# Substitutions in a minibinder against a Caulobacter DUF2799 protein

The starting design is a 70-residue minibinder that lays two helices across a mostly helical surface of its target, a DUF2799 domain-containing protein from an unclassified Caulobacter.

Target sequence: MRRLLIVPALLLLGSCATLDKNECLAGDWQGIGLRDGAAGAPMSRVDDHAKACAPHGVTPDVTAWKRGREQGLLDYCQPQRGFRVGAAGSSYAGVCPADLEPDFLAGYSDGKLIYSAKQDVDRASSDASNAYYEAERLEKEMRQQEARLADPKLTAQERESIRAGLKRLRNDRERALDAMERAKRDESRAQRDLDDLQARFTAIYGDV

Starting design: SDMRRFLRATMRRYGRRFLERYRRLLARLAASSDGEERERLRDRLRRVTRYFKRLMRSIAAAMRRAARRS

In silico complex, binder last:
Amino acid sequence: MRRLLIVPALLLLGSCATLDKNECLAGDWQGIGLRDGAAGAPMSRVDDHAKACAPHGVTPDVTAWKRGREQGLLDYCQPQRGFRVGAAGSSYAGVCPADLEPDFLAGYSDGKLIYSAKQDVDRASSDASNAYYEAERLEKEMRQQEARLADPKLTAQERESIRAGLKRLRNDRERALDAMERAKRDESRAQRDLDDLQARFTAIYGDV
Amino acid sequence: SDMRRFLRATMRRYGRRFLERYRRLLARLAASSDGEERERLRDRLRRVTRYFKRLMRSIAAAMRRAARRS
């Protein structure tokens, strides 16, 4: 009982903590700010540090942290970083100073085109897969109904009903196969579009 | 080629943004008498210029590759 209560409490502290005890006690708030700014952390990040360090009796030096963060933002607020953030589908927290933000956003907008193109490929691939499994399901159902026609005890009415159902299943399966073919064409087109964007943006930003 | 047109347009776009930003930072530096603010502005000018130069070198190399294909 005591060990289980300690373990959940330690896990909660670990999942919430932005800094460990040694970092809190070392008190390198300008260095912590530099790291946070280079990662694009918002001003609220220092409040998270205050929460992490409160159990150790430490309060952040906000002035030193802000100085470090401003320096780190110079590394974050550039086109190549904006591109990587956008291409990952990550949010931009509006942290760049007005004189640097247009360069970050230019790269960020280009990166979002990559992310969107990857989503288009994934969507078309999913559509093709779904259509394939629907056609497979219908074929299995058709085989089951065809096997029923082998029963010599069926009435003429029962046979006619099964054959009418099979006609419906064949038409449904043909529609699923047509949908699969369309989705495969869409996937090929989406992949070509992605490849073209990757070639263009690699020329500008390097590896994506 | 389409790639060369794209790269030239990109160079012009980033060039315009760089010049506009550089002028604004110089104007702020000229208007400031606070030593700490002036040092921050100088650091911003150095970093904006360094990042712009890296970007232009990357695009210029890509332009040379595109020219060899044509």

At one end of the interface, binder Phe6, Thr10, Leu55 and Ile59 gather around target Ile204. In the middle, binder Tyr14 and Tyr51 hydrogen-bond to target Tyr205 and Asp75, respectively. At the other end, binder arginines pair with the target's acidic Glu70, Asp75, Asp99 and Asp103.

All structures and changes in binding described here are predictions, not measurements. Each mutant is built from, and compared with, the best design so far, called the reference.

## Y14E and R44N

What happens when Y14E replaces a ring with an acid and R44N removes a positive charge?

Result: The mutant is inferior by the score. Binder Tyr14 rests against target Pro79 and Ala106 and bonds to Tyr205, whereas Glu14 finds no lasting partner. Binder Asn44 touches target Leu74 but lacks the arginine's salt bridges to Glu70 and Asp99, and the binder shifts. Either substitution could be responsible.

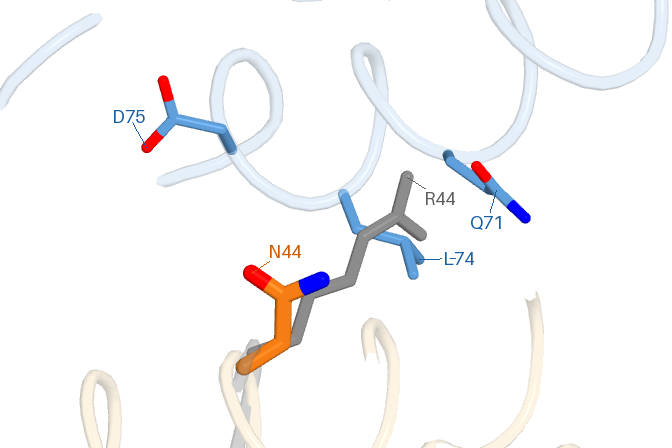
R44N near target Gln71, Leu74 and Asp75, with the old binder laid onto the new pose, the old side chain gray, the new one orange and target residues blue. These views use one predicted model apiece and draw its polar contacts as dashes; some don't hold up in repeat predictions, and the text doesn't count them.

## R28F

Can an aromatic ring, through R28F, stand in for a salt bridge?

Result: By the score, this mutant is inferior. Binder Phe28 trades the bridge to target Asp99 for packing against Arg67, Glu70, Gln71 and Leu74. The binder moves, its Phe6 leaving target Arg200 and Phe201 and its Thr10 leaving target Ile204. The local gain probably costs packing at the far end.

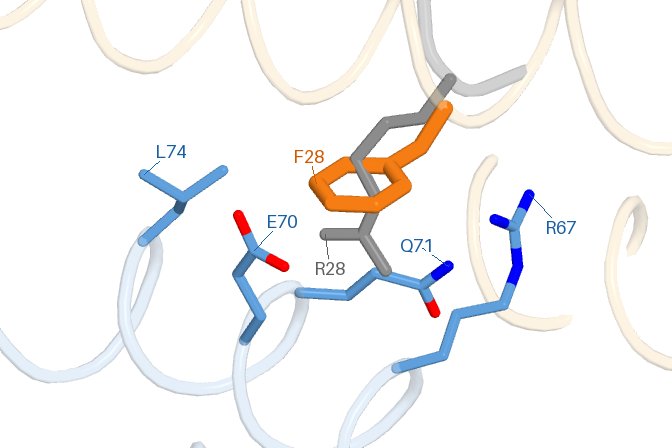
R28F with target Arg67, Glu70, Gln71 and Leu74, the old binder laid onto the new pose.

## V48S and R65A

Do V48S and R65A, both in the second helix, make a difference?

Result: The pair is superior by the score and becomes the reference. Binder Val48 only grazes target Leu100, and neither Ser48 nor either residue at binder position 65 holds a steady contact. Elsewhere, binder Tyr14 and Arg17 gain contacts with target Asp103, while binder Arg28 and Arg40 lose salt bridges. These mixed changes do not clearly explain the gain, and neither substitution can be credited alone.

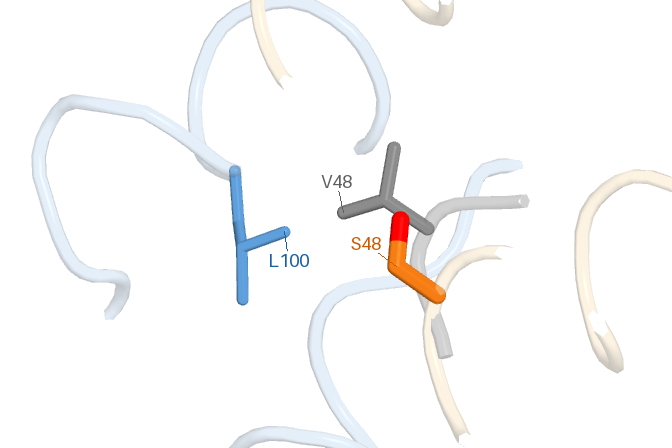
V48S beside target Leu100.

## S58R

What does S58R do by replacing a short polar side chain with a long, charged one?

Result: This mutant is superior by the score, so S58R joins V48S and R65A in the reference. Before the substitution, binder Ser58 only brushes target Ala203 and Ile204. Arg58 hydrogen-bonds to the backbone of target Ile204 and lies against both Ile204 and Tyr205, while binder Leu7 gains contact with target Ala203. Arginine plausibly suits the site because its flexible stem can pack while its tip donates a hydrogen bond.

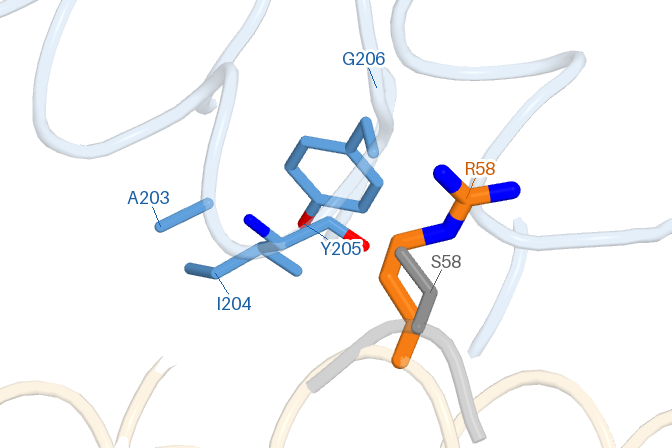
S58R with target Ala203, Ile204, Tyr205 and Gly206.

## Y51T

Y51T keeps a hydroxyl group but drops the ring. How does it fare?

Result: It is inferior by the score. Binder Thr51 still touches target Gln78 but loses the tyrosine's hydrogen bond to Asp75, probably because it cannot reach as far. The salt bridge from binder Arg17 to target Asp103 also disappears.

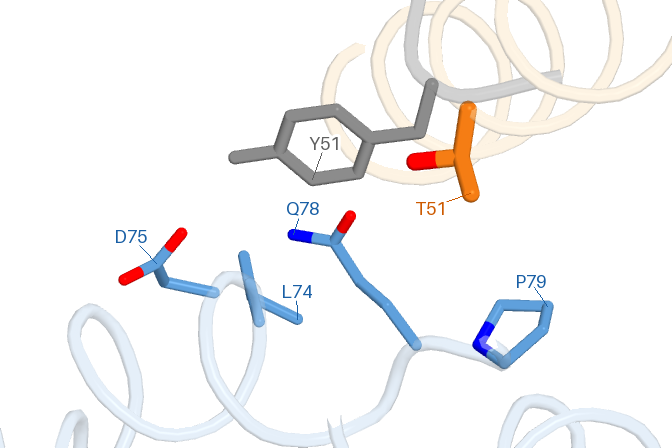
Y51T with target Leu74, Asp75, Gln78 and Pro79.

## L7Y and E36I

What follows when L7Y adds a polar ring and E36I removes an acid?

Result: The mutant is about level by the score, and the reference stays. Binder Tyr7 exchanges leucine's contact with target Ala203 for packing against Ile204 and a hydrogen bond to the Arg200 backbone. Binder Thr10 loses touch with target Ile204, which may offset that gain. Binder position 36 gives up only a glancing contact with target Arg67.

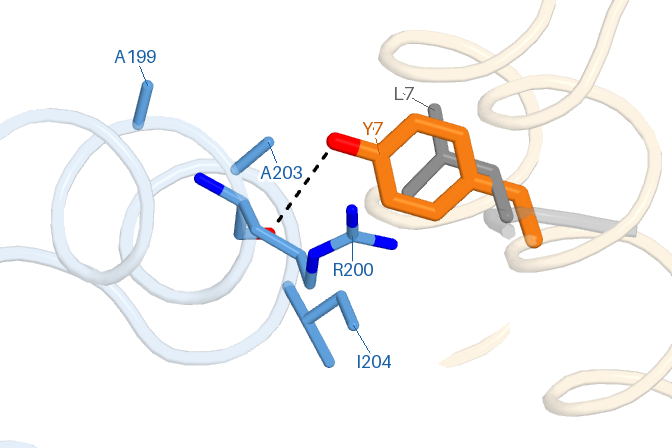
L7Y with target Ala199, Arg200, Ala203 and Ile204.

## R44M

R44M keeps a long side chain but takes away its charge. Does that matter?

Result: By the score, little changes, and the substitution is not kept. Binder Met44 stays against target Pro97 but loses Leu74 and the salt bridge to Asp99. Binder Arg28 now pairs with that aspartate, which suggests that one arginine can cover for another here.

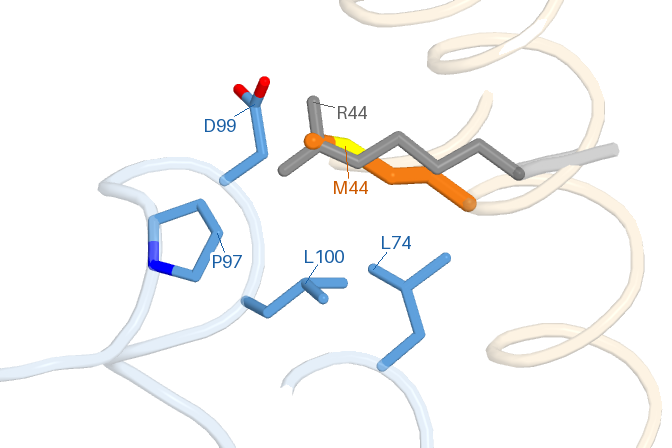
R44M with target Leu74, Pro97, Asp99 and Leu100.

## L7I and R58W

How does the design respond to L7I, a swap of isomers, together with the broad ring of R58W?

Result: The mutant is far inferior by the score. Yet binder Trp58 keeps the backbone hydrogen bond and packing of Arg58 and adds target Pro79 and Gln80, while binder Ile7 adds target Ile204. Farther away, binder Arg17, Arg21 and Arg47 lose contacts with target Pro102, Leu100 and Gln71, respectively. The local contacts do not explain the drop, and the two substitutions cannot be separated.

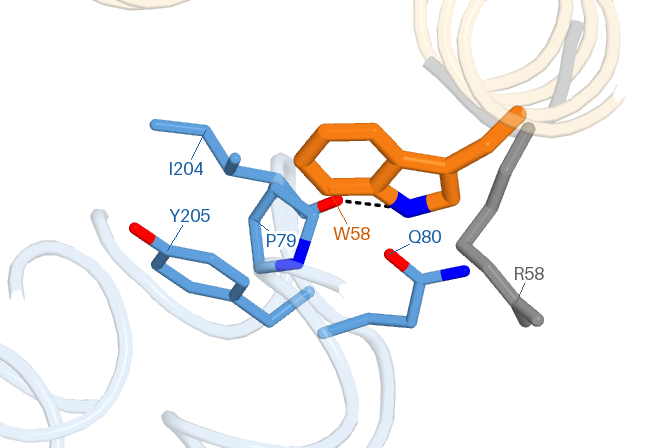
R58W with target Pro79, Gln80, Ile204 and Tyr205, the old binder laid onto the new pose.

## Y14H and I59F

What if Y14H shrinks one ring while I59F introduces another?

Result: The pair proves far inferior by the score. In the reference, binder Tyr14 contacts target Pro79, Asp103, Ala106 and Tyr205, and binder Ile59 sits against target Ile204. The mutant cannot be placed reliably on the target, so there are no new contacts to interpret.

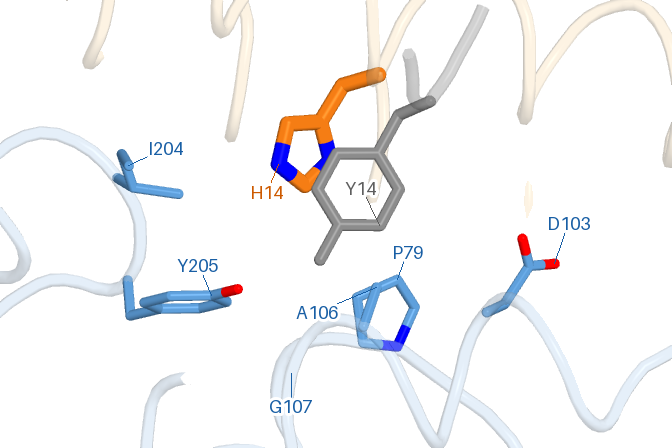
Y14H with target Pro79, Asp103, Ala106, Gly107, Ile204 and Tyr205.

## R58I

Binder position 58 lies against the nonpolar target Ile204. What comes of making it nonpolar too, with R58I?

Result: By the score it is far inferior, and no dependable pose emerges. An isoleucine side chain cannot make arginine's hydrogen bond to the target Ile204 backbone, and it is shorter and branched. Both chemistry and shape may contribute.

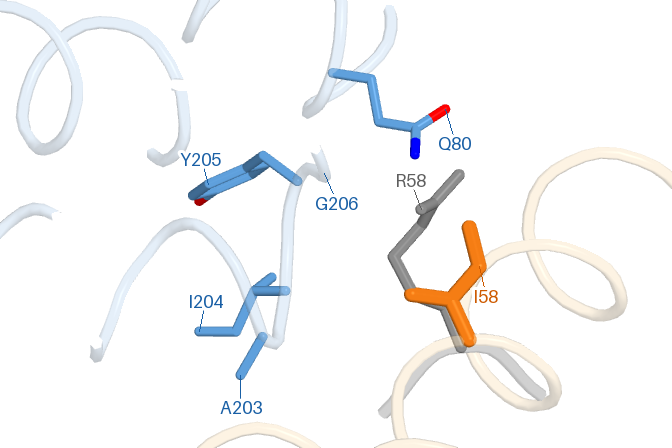
R58I with target Gln80, Ala203, Ile204, Tyr205 and Gly206.

## R21Q and Y51H

R21Q and Y51H each bring a smaller side chain that can still form hydrogen bonds. What is their joint effect?

Result: Together they are far inferior by the score. Binder Gln21 bonds to the backbone of target Asp99 but lacks arginine's salt bridge to Asp103 and its contact with Leu100. Binder His51, like Thr51, keeps target Gln78 and loses Asp75. Weakened contact with both acids is a likely cause, though each substitution's share is unknown.

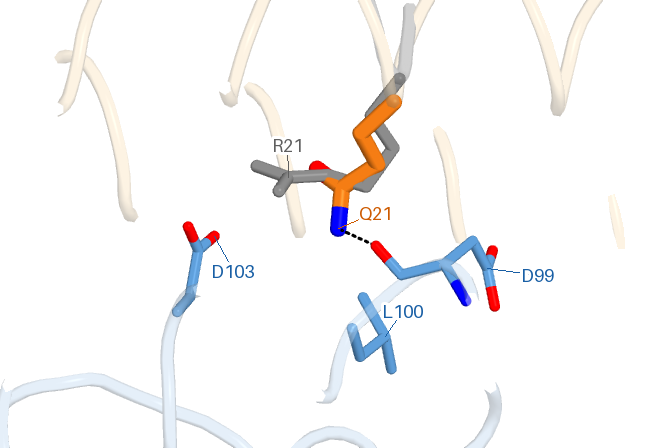
R21Q with target Asp99, Leu100 and Asp103.

## Y14R and R21W

Can a ring and a positive charge trade places along the first helix, through Y14R and R21W?

Result: This mutant is far inferior by the score, and its position on the target is uncertain. It removes the binder tyrosine that bonds to target Tyr205 and a binder arginine that pairs with target Asp103. Either loss could matter.

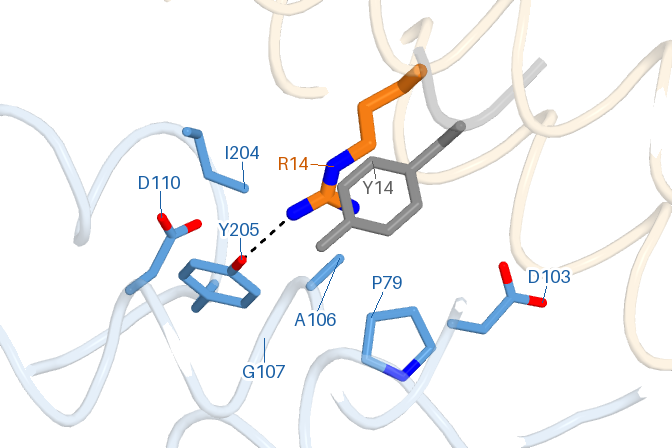
Y14R with target Pro79, Asp103, Ala106, Gly107, Asp110, Ile204 and Tyr205.

## Y14D and I59M

What do a short acid, Y14D, and a flexible nonpolar chain, I59M, do together?

Result: They leave the design far inferior by the score. Binder Asp14 makes no lasting contact, and Met59 only skims target Ala203 and Ile204. The binder shifts, and its Arg17 loses the salt bridge to target Asp103. As with Y14E, lost ring packing and repulsion from that aspartate are plausible causes, but neither acid is tested alone.

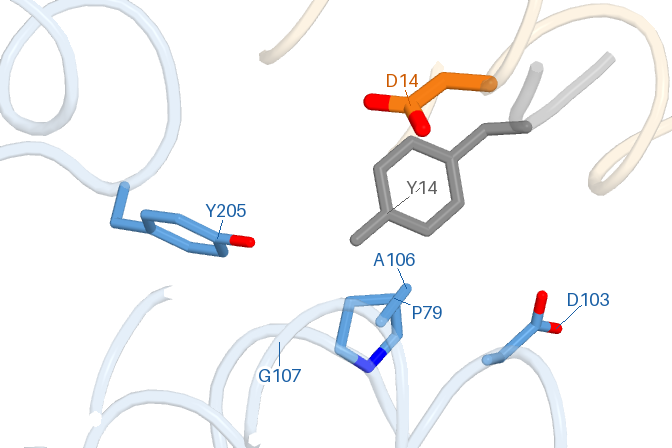
Y14D with target Pro79, Asp103, Ala106, Gly107 and Tyr205.

## R58Y

Tyrosine can both pack and donate a hydrogen bond. How does R58Y compare with the reference?

Result: It comes out far inferior by the score, with no trustworthy pose. A rigid ring may be unable to follow target Ile204 and Tyr205 as arginine does, or the positive charge may matter. Either reading is compatible with the serine, isoleucine and tryptophan versions.

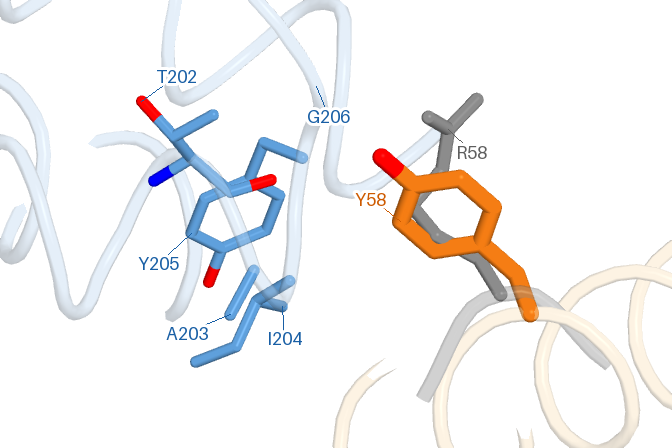
R58Y laid onto the earlier design's pose, with target Thr202, Ala203, Ile204, Tyr205 and Gly206.

## F6L

F6L exchanges one hydrophobic side chain for another. Does the target tell them apart?

Result: The mutant is far inferior by the score. Binder Phe6 spans target Arg200, Phe201 and Ile204, whereas Leu6 reaches only Arg200. Hydrogen bonds from binder Arg47 and Tyr51 to target Gln71 and Asp75 also vanish. The ring probably fills this patch in a way that steadies the wider interface.

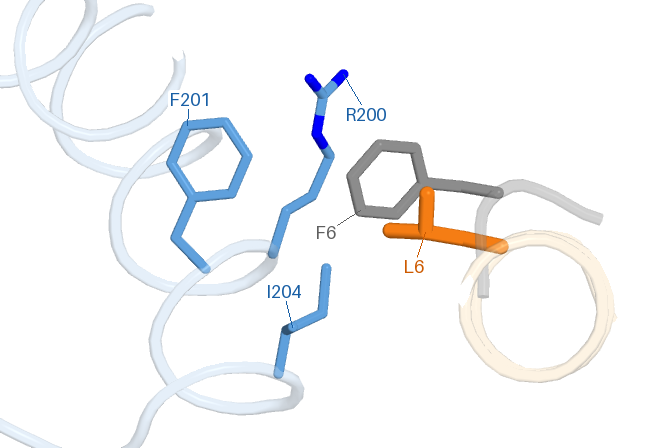
F6L with target Arg200, Phe201 and Ile204.

## The resulting design

The best design carries V48S, S58R and R65A. It is far superior to the starting design by the score, and its interface is predicted with confidence.

Final sequence: SDMRRFLRATMRRYGRRFLERYRRLLARLAASSDGEERERLRDRLRRSTRYFKRLMRRIAAAMRAAARRS

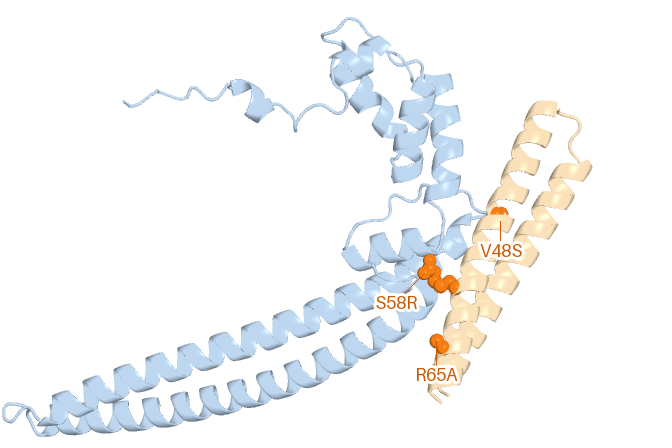
The whole final complex, with the target pale blue, the binder pale orange and the side chains from V48S, S58R and R65A as orange spheres.

## What does this target want from a binder?

Around target Ile204, the predictions favor phenylalanine over leucine at binder position 6, and at position 58 an arginine that both packs and bonds to the backbone. In the middle, they favor binder Tyr51, long enough to reach target Asp75. They also appear to favor binder Tyr14 against target Pro79 and Tyr205, binder Ile59 against target Ile204, and binder Arg21 facing target Asp103, although these positions are changed only in paired substitutions.

Binder positions 7, 36 and 44 tolerate some change, and Ser48 with Ala65 is favored as a pair. The predictions argue against ring-bearing or branched side chains at position 58, smaller ones at 6 and 51, phenylalanine at 28 and, probably, any of the tested replacements for Tyr14. Extra local contacts are no guarantee of better predicted binding, especially when others are lost across the interface.